# Mutating a nanobody against a DUF309 protein

The target was a DUF309 domain-containing protein from Verrucomicrobiota.

Target sequence: MSKGERISQFVRELEGDEVNPSGDVATHPFYRAFFRCWNEQRYYEAHDVLEQLWLNSDTEDDNFFKGLIQAAGAFVHLQKNFEHPTHAKHSRRLRPAVKLFELAEKNLSRFGPRHHALDVLALVDVLRATREKITDSDLKVNPWSPKTAPKVELSPRKN

Starting nanobody, numbered sequentially along the chain: QVQLQESGGGLVQAGGSLRLSCAASGGTLSDYIMGWFRQAPGKEREFVAASNGSGSRTYYADSVRGRFTISRDNAKNTVYLEMNSLKPEDTAVYYCAAVDPFSGVGFKEEDFEFWGQGTQVTVSS

Predicted structure:
């Protein structure tokens, strides 16, 4: 079974057997699965799902998907730092997280305030605030915990 | 920040073999996607091979598939490129490169963040 087939099966188990024949990104099961995984703090799986969609796309959304992938990756670093608080190398995960936040903010800011049912401006504000808490502490404080994890919801064109 | 140093280049006859090494310091290679790139005189630097952090997945340019093998020894913090059946068109400076696995991918030069100094491989006919 190829990597793409495994990810497709994972998405099917998570989002059901629905097919997105319209090609609309906002209703695409991989895109929806990214946000479900994110809200369940499964940042590694979120990254993998959207990366698979991005690699198989020739859309003008390359930087949009790249920004979302980088955001999830930043939270993987924060989550690993949180889970291993007594290991000296975990202060080193805050620096890669900051770099990924910077890249994600840059890539996503081109698509604000809304794109594919996502409030992009709100997400960018969350990423910036998280990054600034880390950099203001000289890379000593991880602002992420299971209790403070940001949630992101897709919404129809209301906002 | 991780620093990379290549070694093992040299002059070899067509059909011969070489093994390149890339030693890392200031970082742990298992935390990175590692890649090999090469640049022939007058040409753009091109992708050769890549390996994920554990070494469980490898990727190759079509021009080297079946002849080159990327591997790593994470205990020695070193990645290797074993080159067999070398051809004159393999002549190039070979570079080791690393990138955070979450930086959003592709195996293009622009996707890699950290680079070694390069080692020359010359394949004579």
């Amino acid at each position: 079974m190829s990597k793409g087939e495994r990810i497709s099966q994972f998405v099917r188990e998570l989002e059901g057997d629905e097919v997105n024949p319209s090609g609309d990104v906002a209703t695409h099961p991989f895109y929806r699965a990214f946000f479900r995984c994110w809200n369940e703090q499964r940042y590694y799986e979120a990254h993998d799902v959207l990366e698979q969609l991005w690699l198989n796309s020739d859309t003008e959304d390359d930087n949009f998907f790249k920004g979302l992938i980088q955001a999830a990756g930043a939270f993987v670093h924060l989550q690993k730092n949180f889970e291993h608080p007594t290991h000296a190398k975990h202060s080193r995960r805050l620096r890669p997280a900051v770099k990924l936040f910077e890249l994600a903010e840059k890539n996503l800011s081109r698509f604000g305030p809304r794109h594919h049912a996502l409030d992009v401006l709100a997400l960018v504000d969350v990423l910036r605030a998280t990054r600034e808490k880390i950099t203001d502490s000289d890379l000593k404080v991880n602002p992420w915990s299971p209790k403070t994890a940001p949630k992101v919801e897709l919404s129809p064109r209301k906002n | 920040q991780v620093q990379l140093q290549e070694s093992g280049g040299g002059l070899v006859q067509a059909g011969g073999s070489l093994r390149l090494s890339c030693a890392a310091s200031g970082g742990t290679l298992s935390d990175y996607i590692m890649g090999w790139f090469r640049q022939a005189p007058g040409k753009e630097r091109e992708f050769v091979a890549a390996s994920n952090g554990s070494g469980s997945r490898t990727y190759y340019a079509d021009s080297v598939r079946g002849r080159f093998t990327i591997s790593r020894d994470n205990a020695k913090n070193t990645v290797y490129l074993e080159m067999n059946s070398l051809k004159p068109e393999d002549t190039a400076v070979y570079y080791c490169a690393a990138v955070d696995p979450f930086s959003g991918v592709g195996f293009k030069e622009e996707d890699f963040e950290f680079w070694g100094q390069g080692t020359q491989v010359t394949v004579s006919s």

All structures and binding effects described here were computed rather than measured.

## 1. G104V

Predicted binding with G104V worsened sharply. In the parent, G104 of the binder's CDR3 loop lay lightly against target W54, K66 and I69, whereas the variant could not be placed reliably on the target. Glycine has no side chain and permits unusual backbone angles, so a branched valine may have crowded the site or strained the loop.

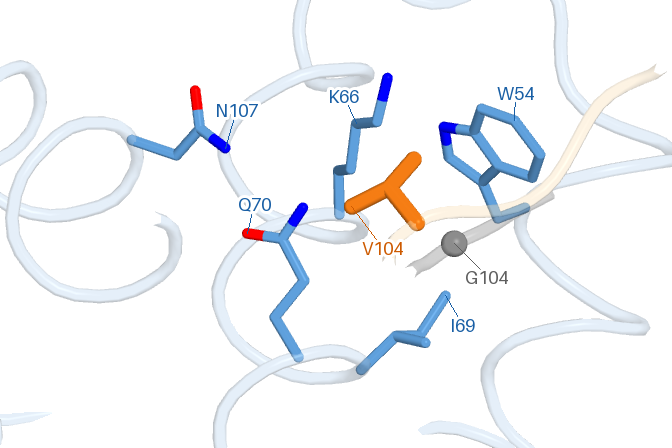
G104V laid onto the parent's pose, with the old side chain gray, the new one orange and target W54, K66, I69, Q70 and N107 blue. In every panel, a dashed line is a polar contact in that particular model; the text counts only contacts that most of the models share.

## 2. D31P

Modelled binding after D31P was much weaker. D31, in CDR1, had only grazed target R93, too little contact to explain why the variant found no dependable binding position. Proline removed a negative charge and restricted the backbone, and either might have mattered.

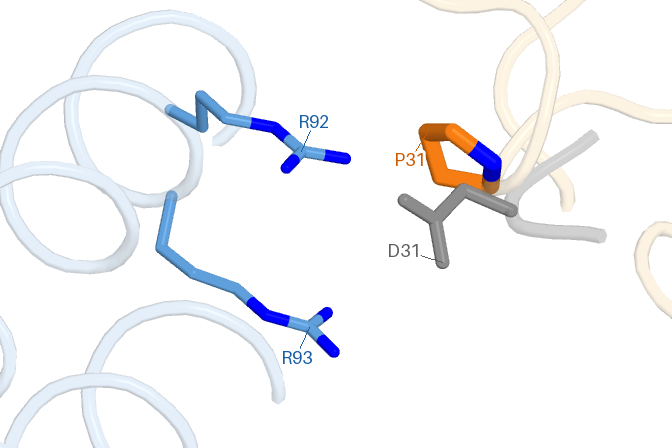
D31P beside target R92 and R93.

## 3. R57Y, V105A and D111A

The predicted grip of the R57Y, V105A and D111A variant loosened greatly, and no convincing complex emerged. In the parent, CDR2 residue R57 brushed target K3. In CDR3, V105 brushed target E51 and W54, and D111 formed a salt bridge with target K66. Removing that charge pair was a plausible cost, but the mutations could not be judged separately.

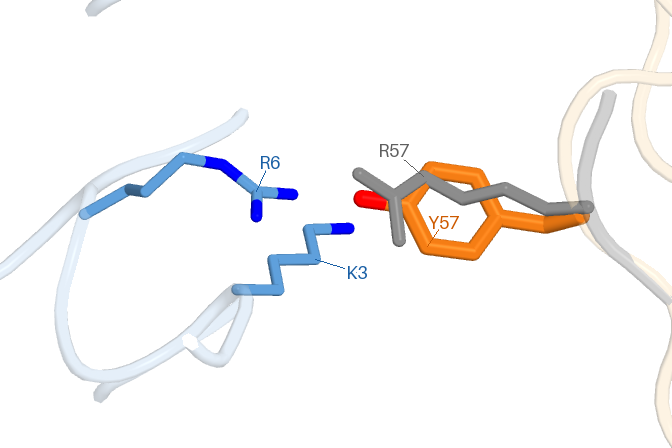
R57Y laid onto the parent's pose, near target K3 and R6.

## 4. S103G

Predicted affinity for the S103G variant went up substantially. This CDR3 position hydrogen-bonded to target Q70 through its backbone, so the bond survived removal of the side chain. Nearby, binder V105 gained a backbone hydrogen bond to target E51. The smaller residue may have let the loop settle better against the target's helices. This variant replaced the starting design as the parent.

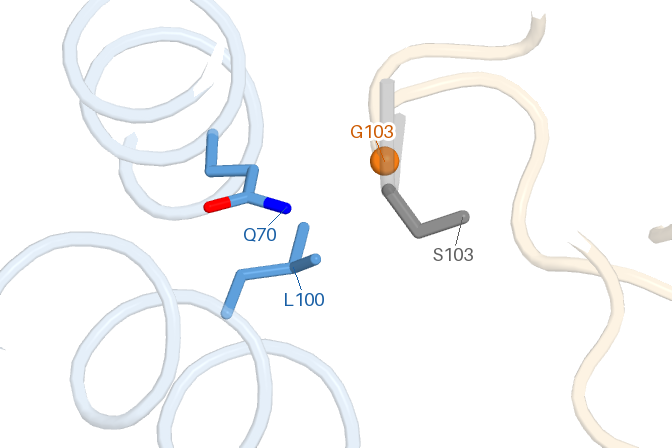
S103G with target Q70 and L100.

## 5. F102Y

When F102Y was introduced, the modelled complex was about as tight as before. Either aromatic ring at this CDR3 position rested against target Y44, H47, G73, V76 and H77. The site apparently accepted tyrosine's hydroxyl without profiting from it, and the parent was kept.

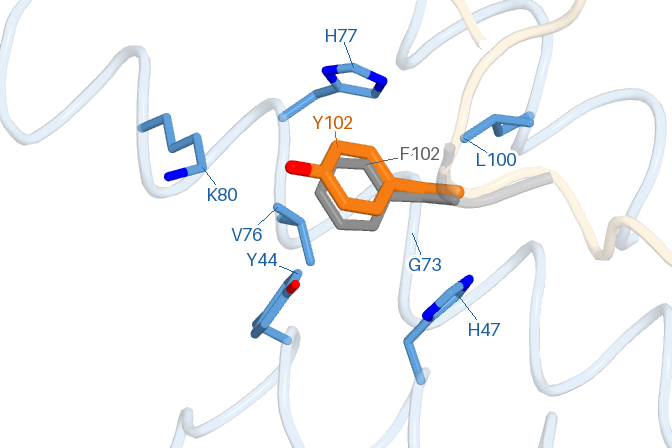
F102Y among target Y44, H47, G73, V76 and H77.

## 6. G104S

Computed binding with G104S worsened markedly. Glycine had skimmed target H47, E51, W54, K66 and I69, but serine made no lasting contact. Binder F102 exchanged its packing against target H77 for L100, while binder V105 met target W54 and lost its hydrogen bond to E51. Even a small side chain seemed to unsettle the loop.

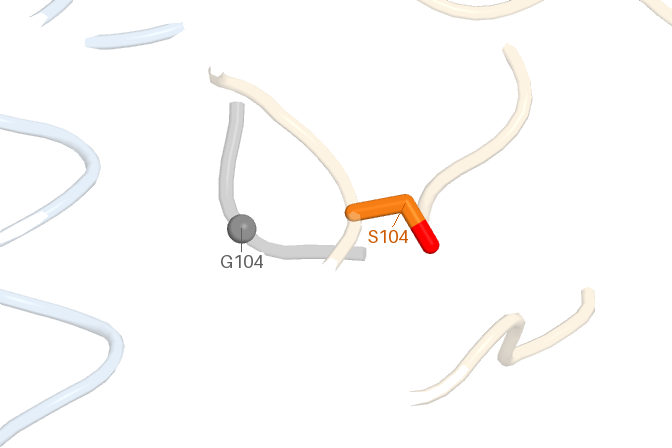
G104S with the parent laid onto the new pose and no target residue near enough to draw.

## 7. R57E

Binding after R57E was predicted to be stronger. Arginine had leaned against target K3 while holding its positive charge close to target R6. Glutamate formed a salt bridge with R6 instead, probably turning repulsion into attraction. The variant became the parent, carrying S103G and R57E.

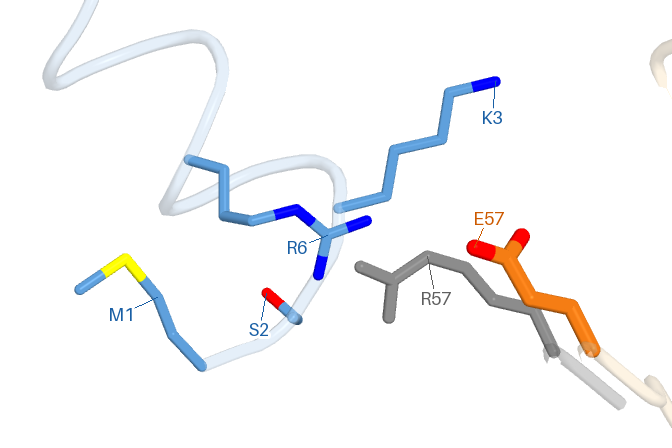
R57E beside target M1, S2, K3 and R6.

## 8. G104I

The modelled grip of the G104I variant loosened severely. The binder shifted, and isoleucine only grazed target H47, E51 and L100. New contacts appeared, including a backbone hydrogen bond from binder G103 to target H47. However, binder D31 lost a salt bridge to target R92, and binder D100 and F102 lost their packing against target L100 and H47, respectively. Bulk at 104 apparently disturbed contacts as far away as CDR1.

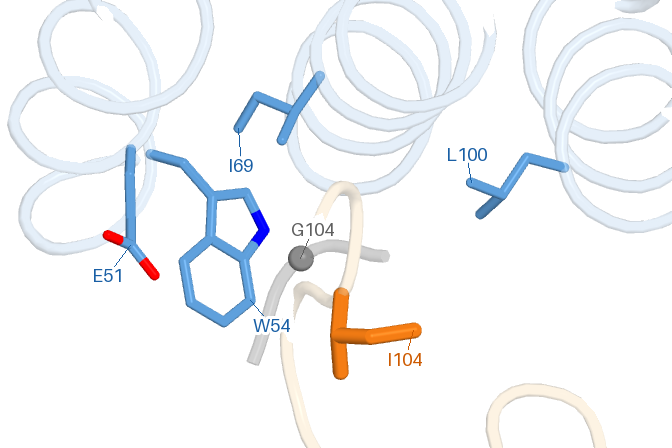
G104I with target E51, W54, I69 and L100.

## 9. D31I

Predicted affinity for the D31I variant went down steeply. In this parent, D31 lay against target K89 and formed salt bridges with K89 and R92. Isoleucine still touched K89 but could not pair with either charge, and binder V105 lost its hydrogen bond to target E51. Hydrophobic contact seemed a poor substitute for an acid at this basic patch.

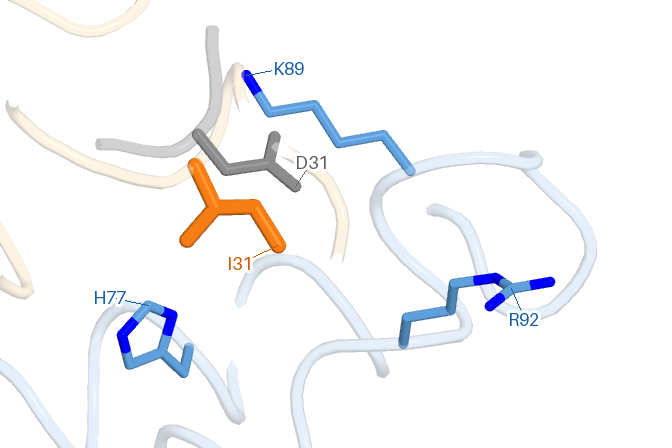
D31I with target H77, K89 and R92.

## 10. S30W, F102I and E113D

When S30W, F102I and E113D were introduced, the predicted complex was far weaker and its geometry uncertain. CDR1 residue S30 had brushed target K89, and CDR3 residue E113 had rested against target K99. Losing the F102 ring beside target Y44, H47 and H77 may have hurt, although the bulky tryptophan or the shorter acid could also have contributed.

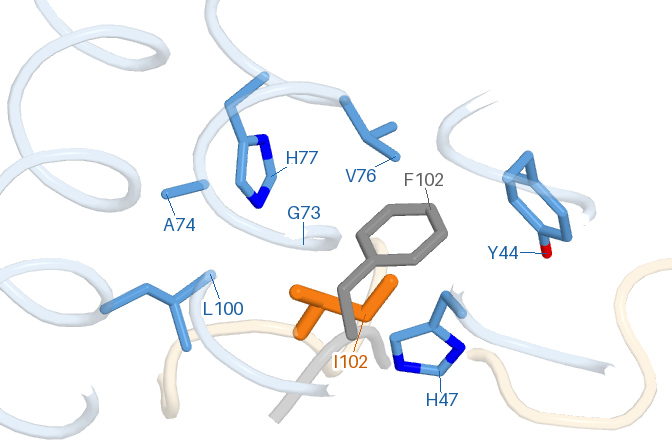
F102I among target Y44, H47, V76 and H77.

## 11. D31N

Predicted binding with D31N worsened. Asparagine resembles aspartate in size but is neutral, and the salt bridges to target K89 and R92 gave way to a faint touch on K89. This close comparison suggested that the charge itself mattered at position 31.

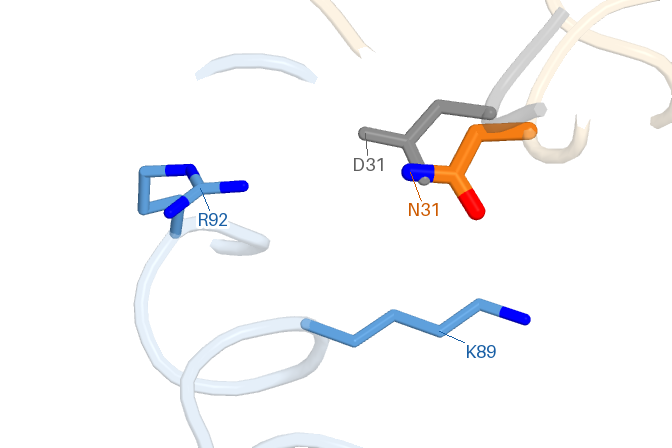
D31N beside target K89 and R92.

## 12. G103N

Computed binding after G103N was much weaker. The parent's backbone had bonded to target Q70 here, but the variant had no trustworthy placement. Together with the advantage of glycine over serine, this suggested limited room at 103, at least for a polar side chain.

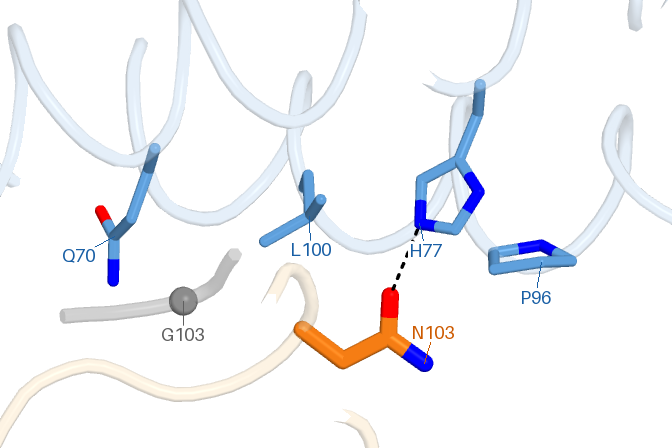
G103N with target Q70, H77, P96 and L100.

## 13. D100S, F102L and G104S

The expected grip of the D100S, F102L and G104S variant loosened greatly, leaving no reliable model of the complex. CDR3 residue D100 had hydrogen-bonded to target H77 and nestled against H77 and L100, while binder F102 had supplied aromatic packing. Because G104S alone had been very damaging in an earlier parent, this result revealed little about the other mutations.

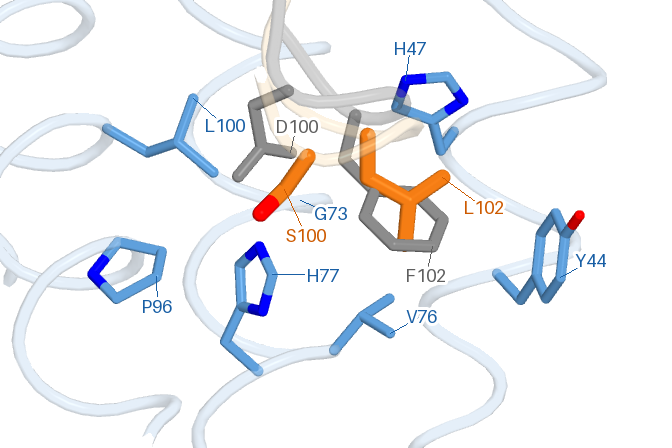
F102L and D100S with target Y44, H47, V76, H77 and L100.

## 14. I33F, F102Y and G103A

Predicted affinity for the I33F, F102Y and G103A variant went up. Position 33, in CDR1, had no persistent target contact before or after. Y102 preserved the ring's packing, and A103 preserved the backbone bond to target Q70, so a methyl group apparently fitted there. Elsewhere, binder E57 gained a salt bridge to target K3.

Contacts at the mutated positions did not explain the gain, and no single mutation could be credited, although F102Y alone had earlier been about neutral. All three were carried into the new parent.

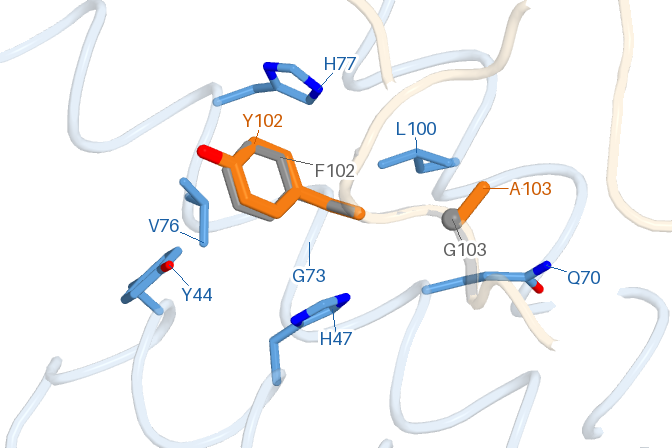
F102Y and G103A with target Y44, H47, Q70, V76 and H77.

## 15. S30R, E113K and F114D

When S30R, E113K and F114D were introduced, the modelled complex was weaker. In the parent, E113 formed a salt bridge with target K99, its CDR3 neighbor F114 grazed the same lysine, and S30 grazed target K89. None of the replacements maintained a target contact. Reversing the charge opposite K99 was a likely cause, though it was not tested alone.

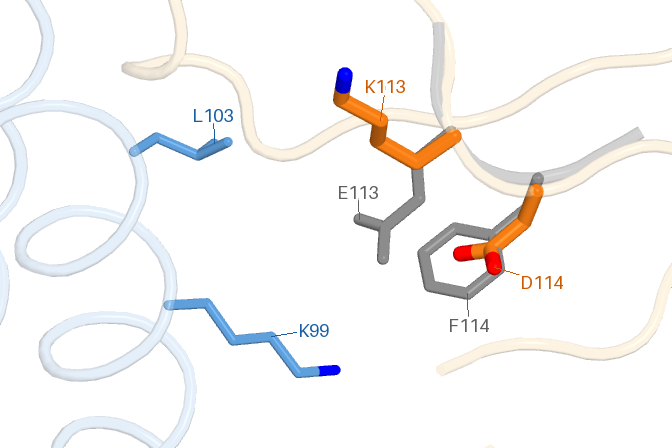
E113K and F114D near target K99 and L103.

## 16. Y102I, A103V and G104R

Predicted binding with Y102I, A103V and G104R worsened drastically, and no credible arrangement was found. The mutations removed the ring beside target Y44 and H77, added branching near Q70, and put a long, positive side chain where glycine had skimmed target K66 and its neighbors. Any of these could have disrupted the loop's fit.

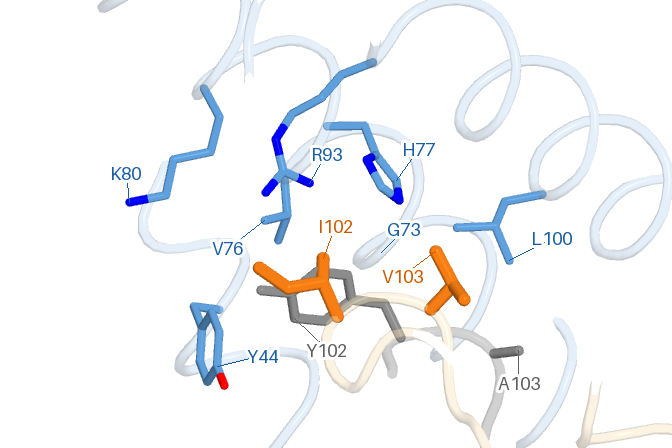
Y102I and A103V with target Y44, G73, V76, H77 and L100.

## 17. D31E

Modelled binding after D31E was essentially the same. Glutamate kept the salt bridge to target R92 but gave up the contacts with K89. An acid able to reach R92 therefore seemed sufficient, and the parent retained D31.

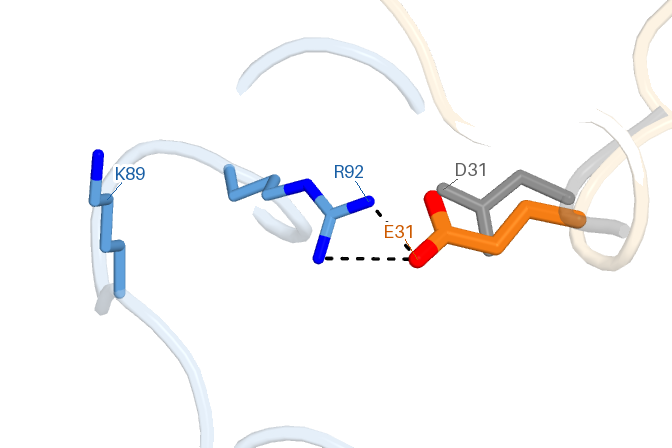
D31E beside target K89 and R92.

## 18. S30Q

The predicted grip of the S30Q variant neither tightened nor loosened appreciably. Glutamine, like serine, made only glancing contact with target K89, consistent with a position at the edge of the interface. The mutation was not kept.

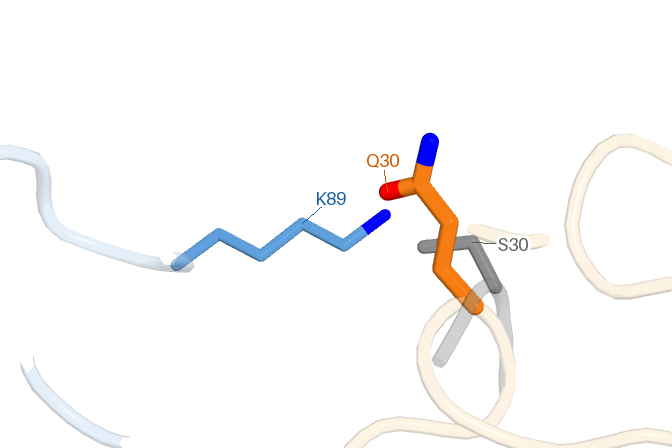
S30Q near target K89.

## The final design and what the predictions favored

The best design was variant 14, which differed from the start by I33F, R57E, F102Y and S103A, the last reached by way of glycine. It was predicted to bind far better than the starting nanobody, with a confidently modelled interface.

Final sequence: QVQLQESGGGLVQAGGSLRLSCAASGGTLSDYFMGWFRQAPGKEREFVAASNGSGSETYYADSVRGRFTISRDNAKNTVYLEMNSLKPEDTAVYYCAAVDPYAGVGFKEEDFEFWGQGTQVTVSS

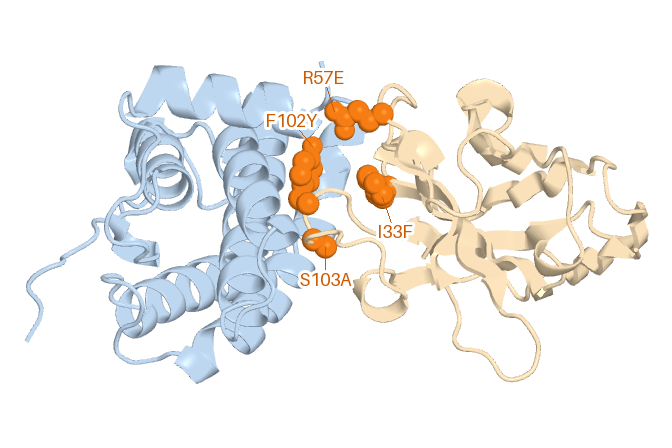
The final complex, with the target pale blue, the binder pale orange and side chains that differ from the start as orange spheres.

The predictions favored a compact CDR3 lying against the target's helices. Binder position 102 suited an aromatic ring, phenylalanine or tyrosine, against target Y44, H47, G73, V76 and H77. Aliphatic replacements fared poorly, though only tested alongside other mutations. Position 103 suited glycine or, in the final combination, alanine, and 104 accepted none of the alternatives to glycine that were tried. This segment was held by backbone hydrogen bonds from binder 103 and V105 to target Q70 and E51, respectively, and by a hydrogen bond from binder D100 to target H77.

Around that core, the models favored binder acids facing target bases: aspartate or glutamate at 31 for R92, and glutamate at 57 for K3 and R6. Binder D111 and E113 paired similarly with target K66 and K99, although neither was changed alone. The changes to avoid, according to these predictions, were adding a side chain at 104, placing a larger or polar one at 103, removing the charge at 31, and setting a positive residue against the target's basic patches.